Designing a minibinder against a Uma2 family endonuclease

Our target is a Uma2 family endonuclease from Actinomycetota: MHPRGGPMTHATQAVPGERPMSWDEYDSLGPDIRGEYIDGNLVVSPSPARTHQRICRRLANLIEAVVPDGIEVDEGWAWKPGRDEFVPDVLVYPHTDETVRFTGMPLLAVEVLSTNRGDDLVRKTTKYAEVGLRHYWIVDPRDHLLDAYELQGGVYHRTGRLLDDESGELSFGAVTVKIDLGDLLGS

We start from this 69-residue minibinder: MIKIKISELEGGVYAIEIRNEDTDKSVILFVNAKEAKEIEDGSTEEVLEEILKHLSKKARDYIKKLIKR

The predicted pose of the binder on its target:
């Protein structure tokens, strides 16, 4: 119960629950299921809001405009670095002939926060560090921030931040992206 | 000296920034609301020990090196 109250966490769940299954079962669900495979479970997320999709597309376009040849940018493409399969909001990766999921190491993954994704994001961030994802950005549309992180020693360090309506540059590796946060997050 | 800052992000995500004020180096960790509440109830040293318990050995070793000075 939570307008404040409530002692129980069940009242806030808007995301369908996790369902244990084998990789083969998950893989057989086909493309119509929007989900991730994490710790042996199908994890289904709610359909994203229109604004969330726009932020992802705008950011992907900004990044794509500046990456060198042979580096690709997609929204919502599955990434399977090992046992788990994730679907980051934006993935920046070296060219591949793979079509179903990327199994290599991306240059950057981006997560755009939304309601009811917190527990997934905490777990996914831990797993991203474990598999060695070097560059990781988080966009928080509610609090109007974009943080850029880089992995060192198994933990992320913040290397850049934009707040509110700031314009600035954020980098991952040798790539620098000019971002107007107000334009990125605007309606 | 070590400073710990906990910030709430959208979706019930909490960012924990552990900063060495003498070197200006920091690390960031993410926890959920339950974990954040457990951590907030202690002193700086107790909070740090609790955070370290939830990390891999590699991450703990790196953070210990970062904050040691």
């Amino acid at each position: 119960m939570h307008p404040r109250g409530g002692p129980m966490t069940h009242a806030t769940q808007a995301v369908p629950g996790e369902r244990p299954m084998s990789w083969d079962e998950y893989d057989s669900l086909g493309p119509d299921i929007r989900g991730e495979y994490i710790d042996g479970n199908l994890v289904v997320s709610p359909s994203p809001a229109r604004t969330h999709q726009r932020i992802c597309r705008r950011l992907a376009n900004l990044i794509e405009a500046v990456v060198p040849d042979g580096i690709e940018v997609d929204e919502g493409w599955a990434w399977k670095p090992g046992r788990d399969e994730f679907v980051p909001d934006v993935l920046v990766y070296p060219h591949t002939d793979e079509t179903v999921r990327f199994t290599g190491m991306p240059l950057l993954a981006v997560e755009v926060l939304s309601t009811n994704r917190g527990d997934d994001l905490v777990r996914k961030t831990t797993k991203y560090a474990e598999v060695g994802l070097r560059h990781y950005w988080i966009v928080d549309p509610r609090d109007h921030l974009l943080d850029a992180y880089e992995l060192q020693g198994g933990v992320y360090h913040r290397t850049g931040r934009l707040l509110d309506d700031e314009s600035g540059e954020l980098s991952f590796g040798a790539v620098t992206v000019k971002i107007d946060l107000g334009d990125l997050l605007g309606s | 000296m070590i400073k710990i800052k906990i910030s709430e992000l959208e979706g019930g995500v909490y960012a924990i920034e552990i900063r060495n004020e003498d070197t200006d180096k920091s690390v960031i960790l993410f926890v959920n609301a339950k974990e954040a509440k457990e951590i907030e109830d202690g002193s700086t040293e107790e909070v740090l020990e609790e955070i370290l318990k939830h990390l891999s050995k590699k991450a703990r070793d790196y953070i210990k090196k970062l904050i040691k000075r």

The site has two neighboring parts. Binder residues 9 to 13 meet the target around Leu113, Gly118 and Arg142. The binder's third strand pairs with the target's strand at Tyr156, with binder Glu17, Phe30 and Tyr62 making contacts nearby. Throughout, residues numbered above 100 belong to the target. All structures and binding outcomes here are computed, and none has been measured.

1. Where E10Y and F30I are made, predicted affinity slips. In the starting design, binder Glu10 rests against target Leu113, Ser114 and Arg142, while Phe30 lies against Thr125, Ile138 and Tyr149. The variant cannot be placed reliably. Isoleucine may cover that patch less well than a ring, but the changes are not separated. We keep the starting design.

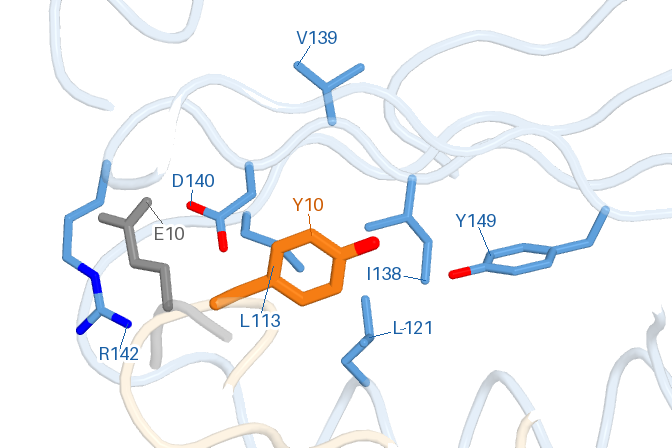
E10Y laid onto the earlier pose, with the old side chain gray, the new one orange, and target residues including Leu113, Asp140 and Arg142 blue. Dashes in these pictures mark polar contacts in a single prediction; the description keeps to bonds found in a majority of the models.

2. E10Y, Y62L and L66A leave the modelled hold on the target looser. Binder Tyr62, on the third helix, hydrogen-bonds to target Gln152 and His157, whereas Leu66 only grazes His157. A leucine side chain cannot make those bonds, which may matter, though no dependable pose emerges. The starting design stays.

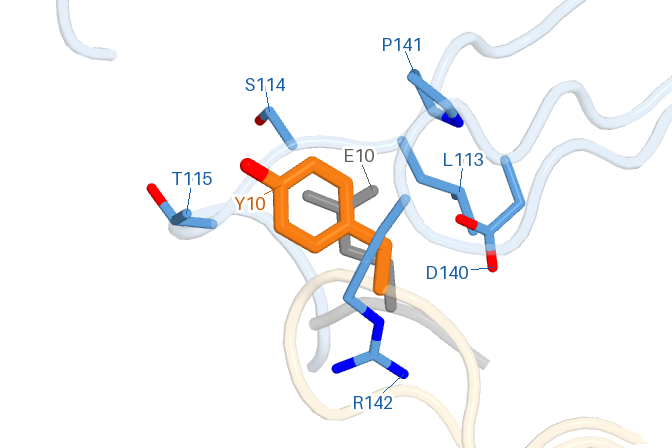
E10Y beside target Leu113, Ser114, Asp140 and Arg142.

3. For V27P with I28T, the predicted effect on binding is favorable. Both positions keep their contacts: 27 with target Val155 and His157, and 28 with Tyr149 and the Tyr156 backbone. Binder Lys25 gains contacts with Gln152 and His157, while Ser26 loses its bond to His157. Proline may steady the loop entering the strand. This becomes the current lead.

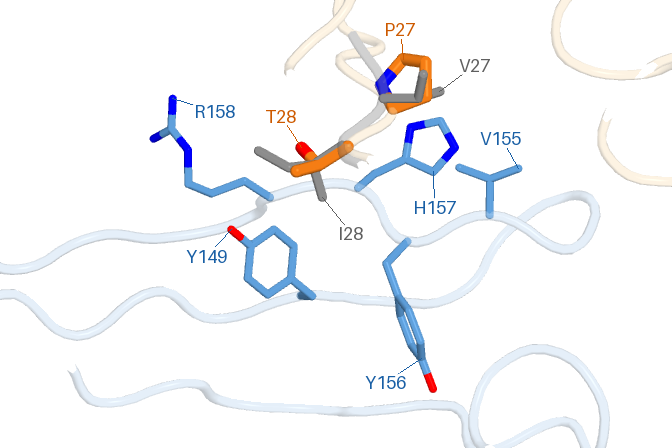
V27P and I28T alongside target Tyr149 and Val155 through Arg158.

4. With A59Q in place, computed binding is stronger than for the current lead. The binder's alanine scarcely reaches the target, but glutamine hydrogen-bonds to the Gly154 backbone and leans on Val155, so its length and amide probably help. Binder Ser26 also gains a backbone bond with Arg158, while Pro27 leaves Val155. We carry Gln59 forward.

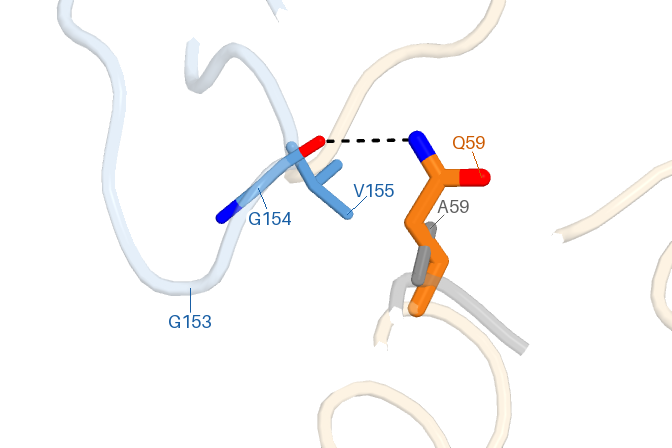
A59Q facing target Gly153, Gly154 and Val155.

5. Where P27L, F30T and N32R are made, expected affinity falls sharply. In the lead, binder Pro27 touches target His157, Phe30 covers the Ile138 patch, and Asn32 skims Asp119 and Val122. The new arrangement is uncertain. Trading a broad hydrophobic ring for small, polar threonine is one plausible cost. The lead stands.

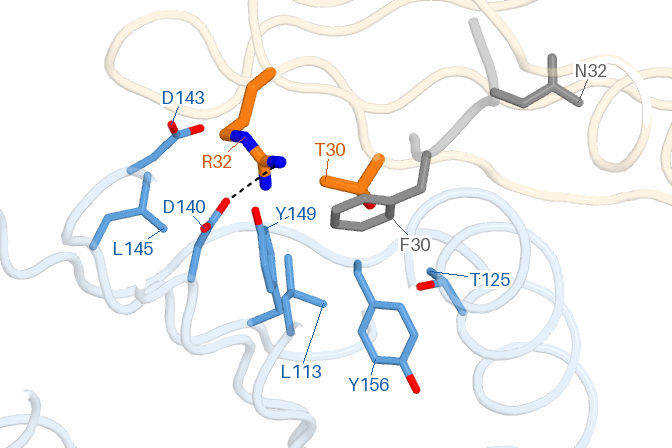
F30T and N32R with target residues including Thr125, Leu145 and Tyr149.

6. E10D, L29D and F30A leave the predicted hold far looser, and no trustworthy pose results. Alanine removes the binder ring that meets target Ile138 and Tyr149. Asp29 puts charge at a hydrophobic strand position, and Asp10 retains a negative charge where Glu10 neighbors Asp140. Any of these could contribute, and we keep none.

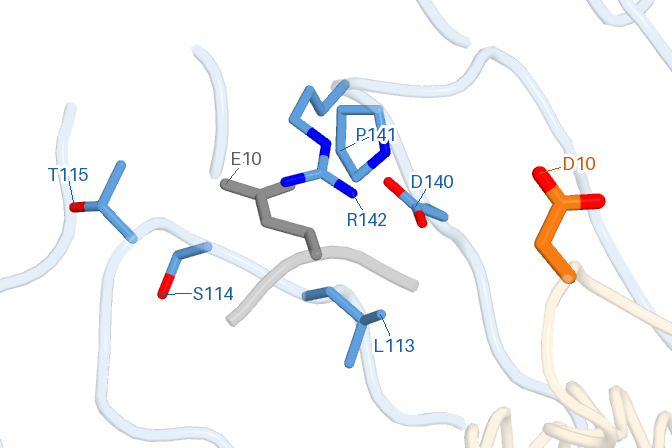
E10D laid onto the earlier pose, near target Leu113, Asp140 and Arg142.

7. For E17S, T28I and L66K, the computed effect is strongly unfavorable. Binder Glu17 forms a salt bridge with target Arg158 that serine loses. Ile28 keeps threonine's contacts, and position 66 loses only a faint touch on His157. The bridge is the likeliest explanation, although hydrogen bonds to Thr115 and Gln152 disappear too. The lead is unchanged.

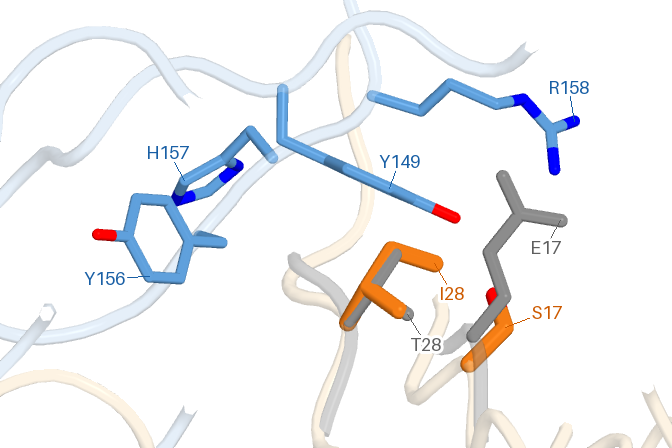
T28I and E17S near target Tyr149, Tyr156, His157 and Arg158.

8. With E10Y, V31I and E40K in place, predicted binding is stronger. Binder Tyr10 removes a negative charge beside target Asp140 and adds packing against Thr115 and Pro141, perhaps outweighing lost hydrogen bonds to Thr115 and Arg142. Position 31 still only brushes Val122, and 40 makes no lasting contact. All three are kept, and the earlier setbacks with E10Y may reflect its companions.

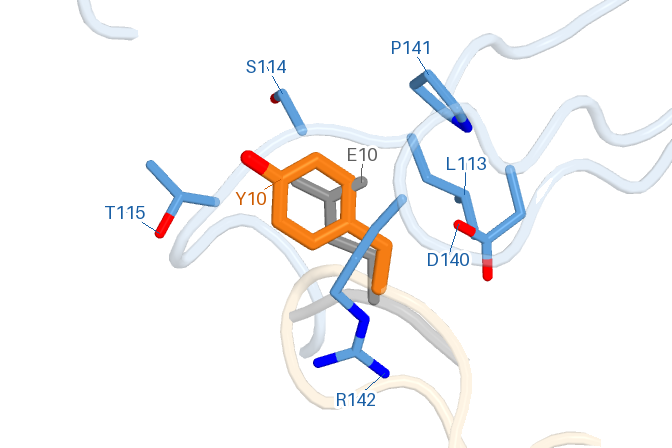
E10Y among target Leu113, Thr115, Asp140, Pro141 and Arg142.

9. Where E8Q, G11I and Q59I are made, modelled affinity drops steeply. Binder Ile11 touches target Arg142 but loses glycine's backbone bond with Gly118, and contacts shift at Leu9 and Tyr10. Ile59 keeps packing but loses the bond to Gly154, while position 8 gives up only marginal contacts. The lost bonds plausibly explain the drop. We keep the lead.

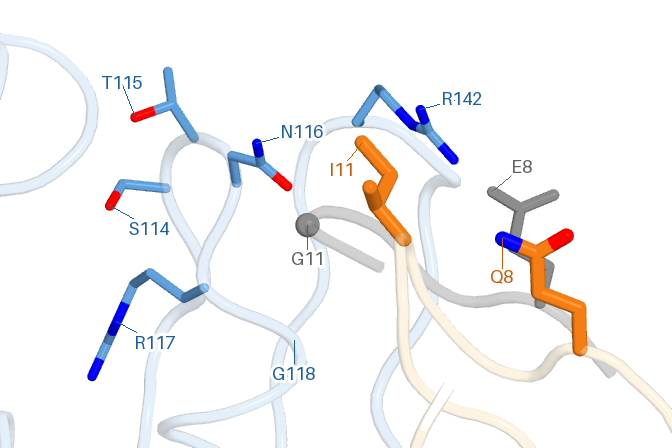
G11I and E8Q with target Ser114 through Gly118 and Arg142.

10. R19Q, P27K and Y62G leave the expected hold much looser. Removing binder Arg19 should ease repulsion with target Arg158, but glycine strips away the ring that meets Gln152, Gly153, Val155 and His157, and lysine replaces the rigid proline. Without a reliable pose, we cannot divide the blame. The lead stays.

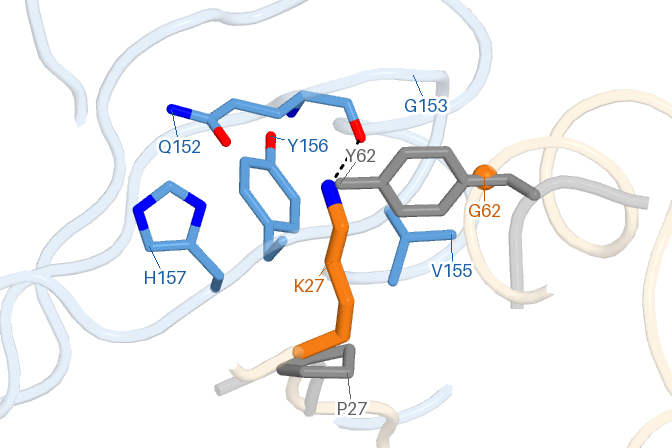
P27K and Y62G near target Gln152, Val155 and His157.

11. For K25E, the predicted effect is about neutral. Binder Lys25 hydrogen-bonds to target Gln152 and rests on His157, while glutamate merely grazes His157. Tyr62 picks up a bond to the Gln152 backbone, so the lysine's contacts appear dispensable or replaceable. The lead retains Lys25.

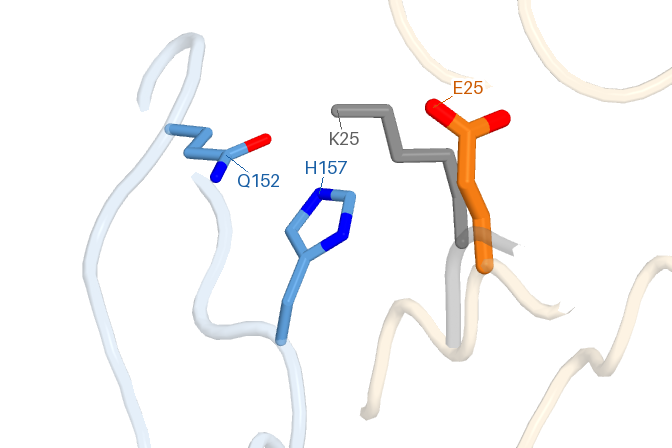
K25E beside target Gln152 and His157.

12. With V13S and K58Y in place, computed binding is weaker. Binder Ser13 keeps valine's contact with target Gly118 but loses Leu121. Tyr58 reaches Gly153, where the lead's lysine has no stable contact. These contacts do not settle which change costs more, and neither is adopted here.

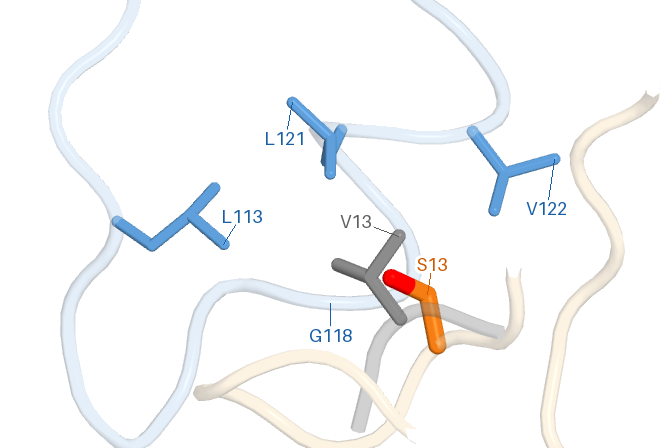
V13S with target Leu113, Gly118, Leu121 and Val122.

13. Where I16V, P27V and S56T are made, predicted affinity is roughly preserved. Binder positions 16 and 56 make no lasting target contact either way. Val27 touches Val155 as well as His157, and Ser26 bonds to His157, perhaps offsetting contacts lost by Lys25. Proline therefore looks optional here, though we keep the lead.

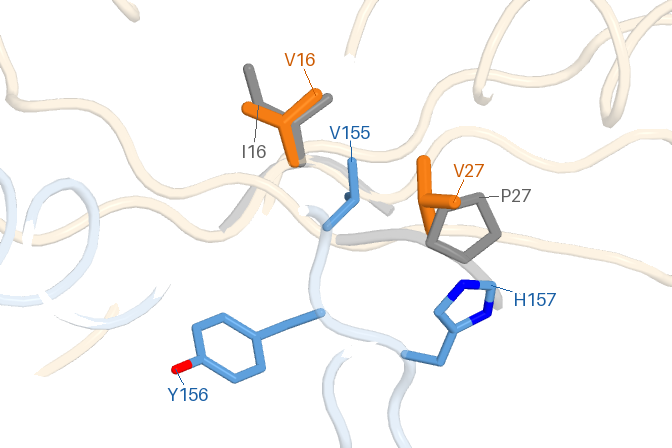
P27V and I16V with target Val155, Tyr156 and His157.

14. Y10L leaves the modelled hold about as it was. Binder Leu10 still meets target Leu113, Ser114 and Arg142 and keeps the backbone bond to Asp140. It gives up Thr115 and Pro141, while Val13 gains Val122. An aromatic ring seems unnecessary at this position, but Tyr10 remains in the lead.

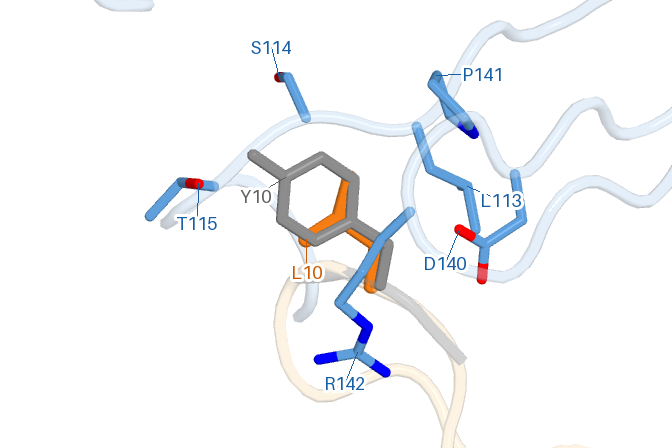
Y10L near target Leu113, Ser114, Asp140 and Arg142.

15. For V13S, E35L and L66Y, the expected effect on binding is favorable. Binder Ser13 again loses target Leu121, and neither Leu35 nor Tyr66 makes a stable target contact, so the changed residues' contacts do not explain the gain. Lys58 now rests on Gly153 and Gln59 on Gly154, suggesting that the third helix seats better. We adopt all three.

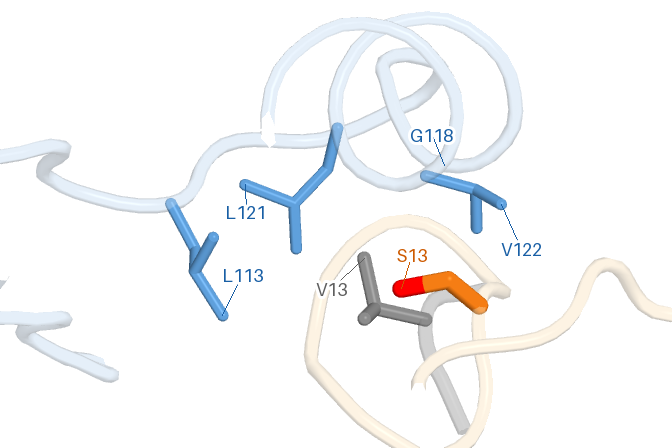
V13S beside target Gly118, Leu121 and Val122.

16. With G12R and K58P in place, predicted binding is weaker than for the current lead. Binder Arg12 only skims target Gly118, as glycine does, plus Asp119. Tyr10 shifts its contacts, and Glu8 loses a backbone bond to Arg142. Pro58 loosens the contact with Gly153 and may disturb its helix. Neither change is kept.

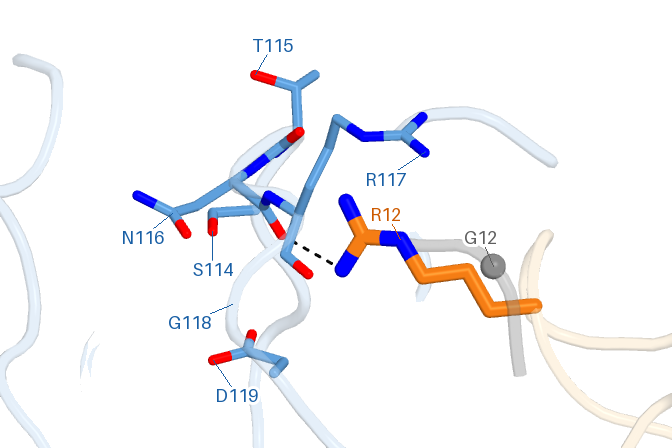
G12R alongside target Ser114 through Asp119.

17. Where E8H, E17D and P27K are made, computed affinity plunges. In the lead, binder Glu8 bonds through its backbone to target Arg142, Glu17 pairs with Arg158, and Pro27 touches His157. Aspartate may be too short for the bridge, or lysine may unsettle the loop, but there is no reliable pose to check. The lead stands.

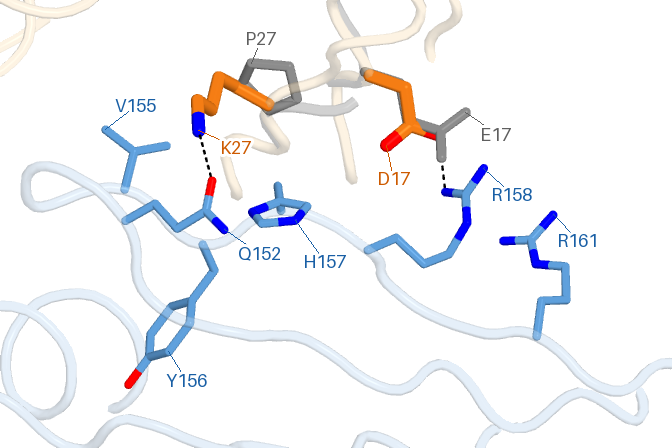
P27K and E17D with target residues including His157, Arg158 and Arg161.

The best design comes from step 15, carries E10Y, V13S, V27P, I28T, V31I, E35L, E40K, A59Q and L66Y, and is predicted to bind far better than the start, with a confidently modelled interface: MIKIKISELYGGSYAIEIRNEDTDKSPTLFINAKLAKEIKDGSTEEVLEEILKHLSKKQRDYIKKYIKR

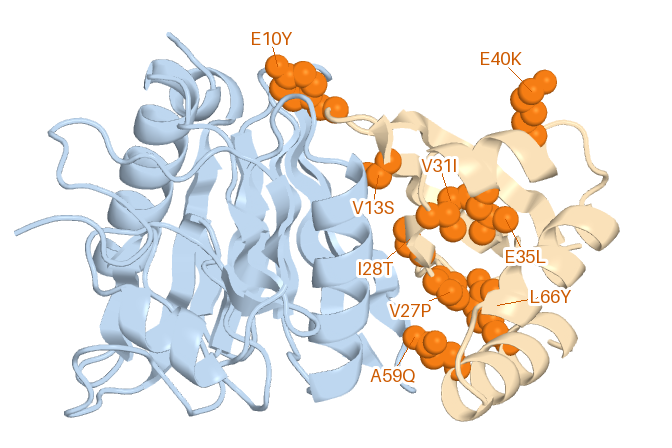
The final complex, with the target pale blue, the binder pale orange, and side chains that differ from the start as orange spheres.

So what does this target want? Along its strand, the predictions favor backbone pairing from binder residues 26 and 28, with proline or valine between them. They favor glutamate at 17 for target Arg158, phenylalanine at 30 for the Ile138 and Tyr149 patch, and tyrosine at 62 for His157, though those preferences rest on combined changes. The clearest single gain is glutamine at 59, reaching the Gly154 backbone.

At the other part of the site, the predictions favor an uncharged, bulky residue at binder position 10, either tyrosine or leucine, followed by glycines at 11 and 12. They disfavor combinations that remove the rings at 30 or 62, shorten Glu17, add bulk at those glycines, or put lysine or leucine at 27.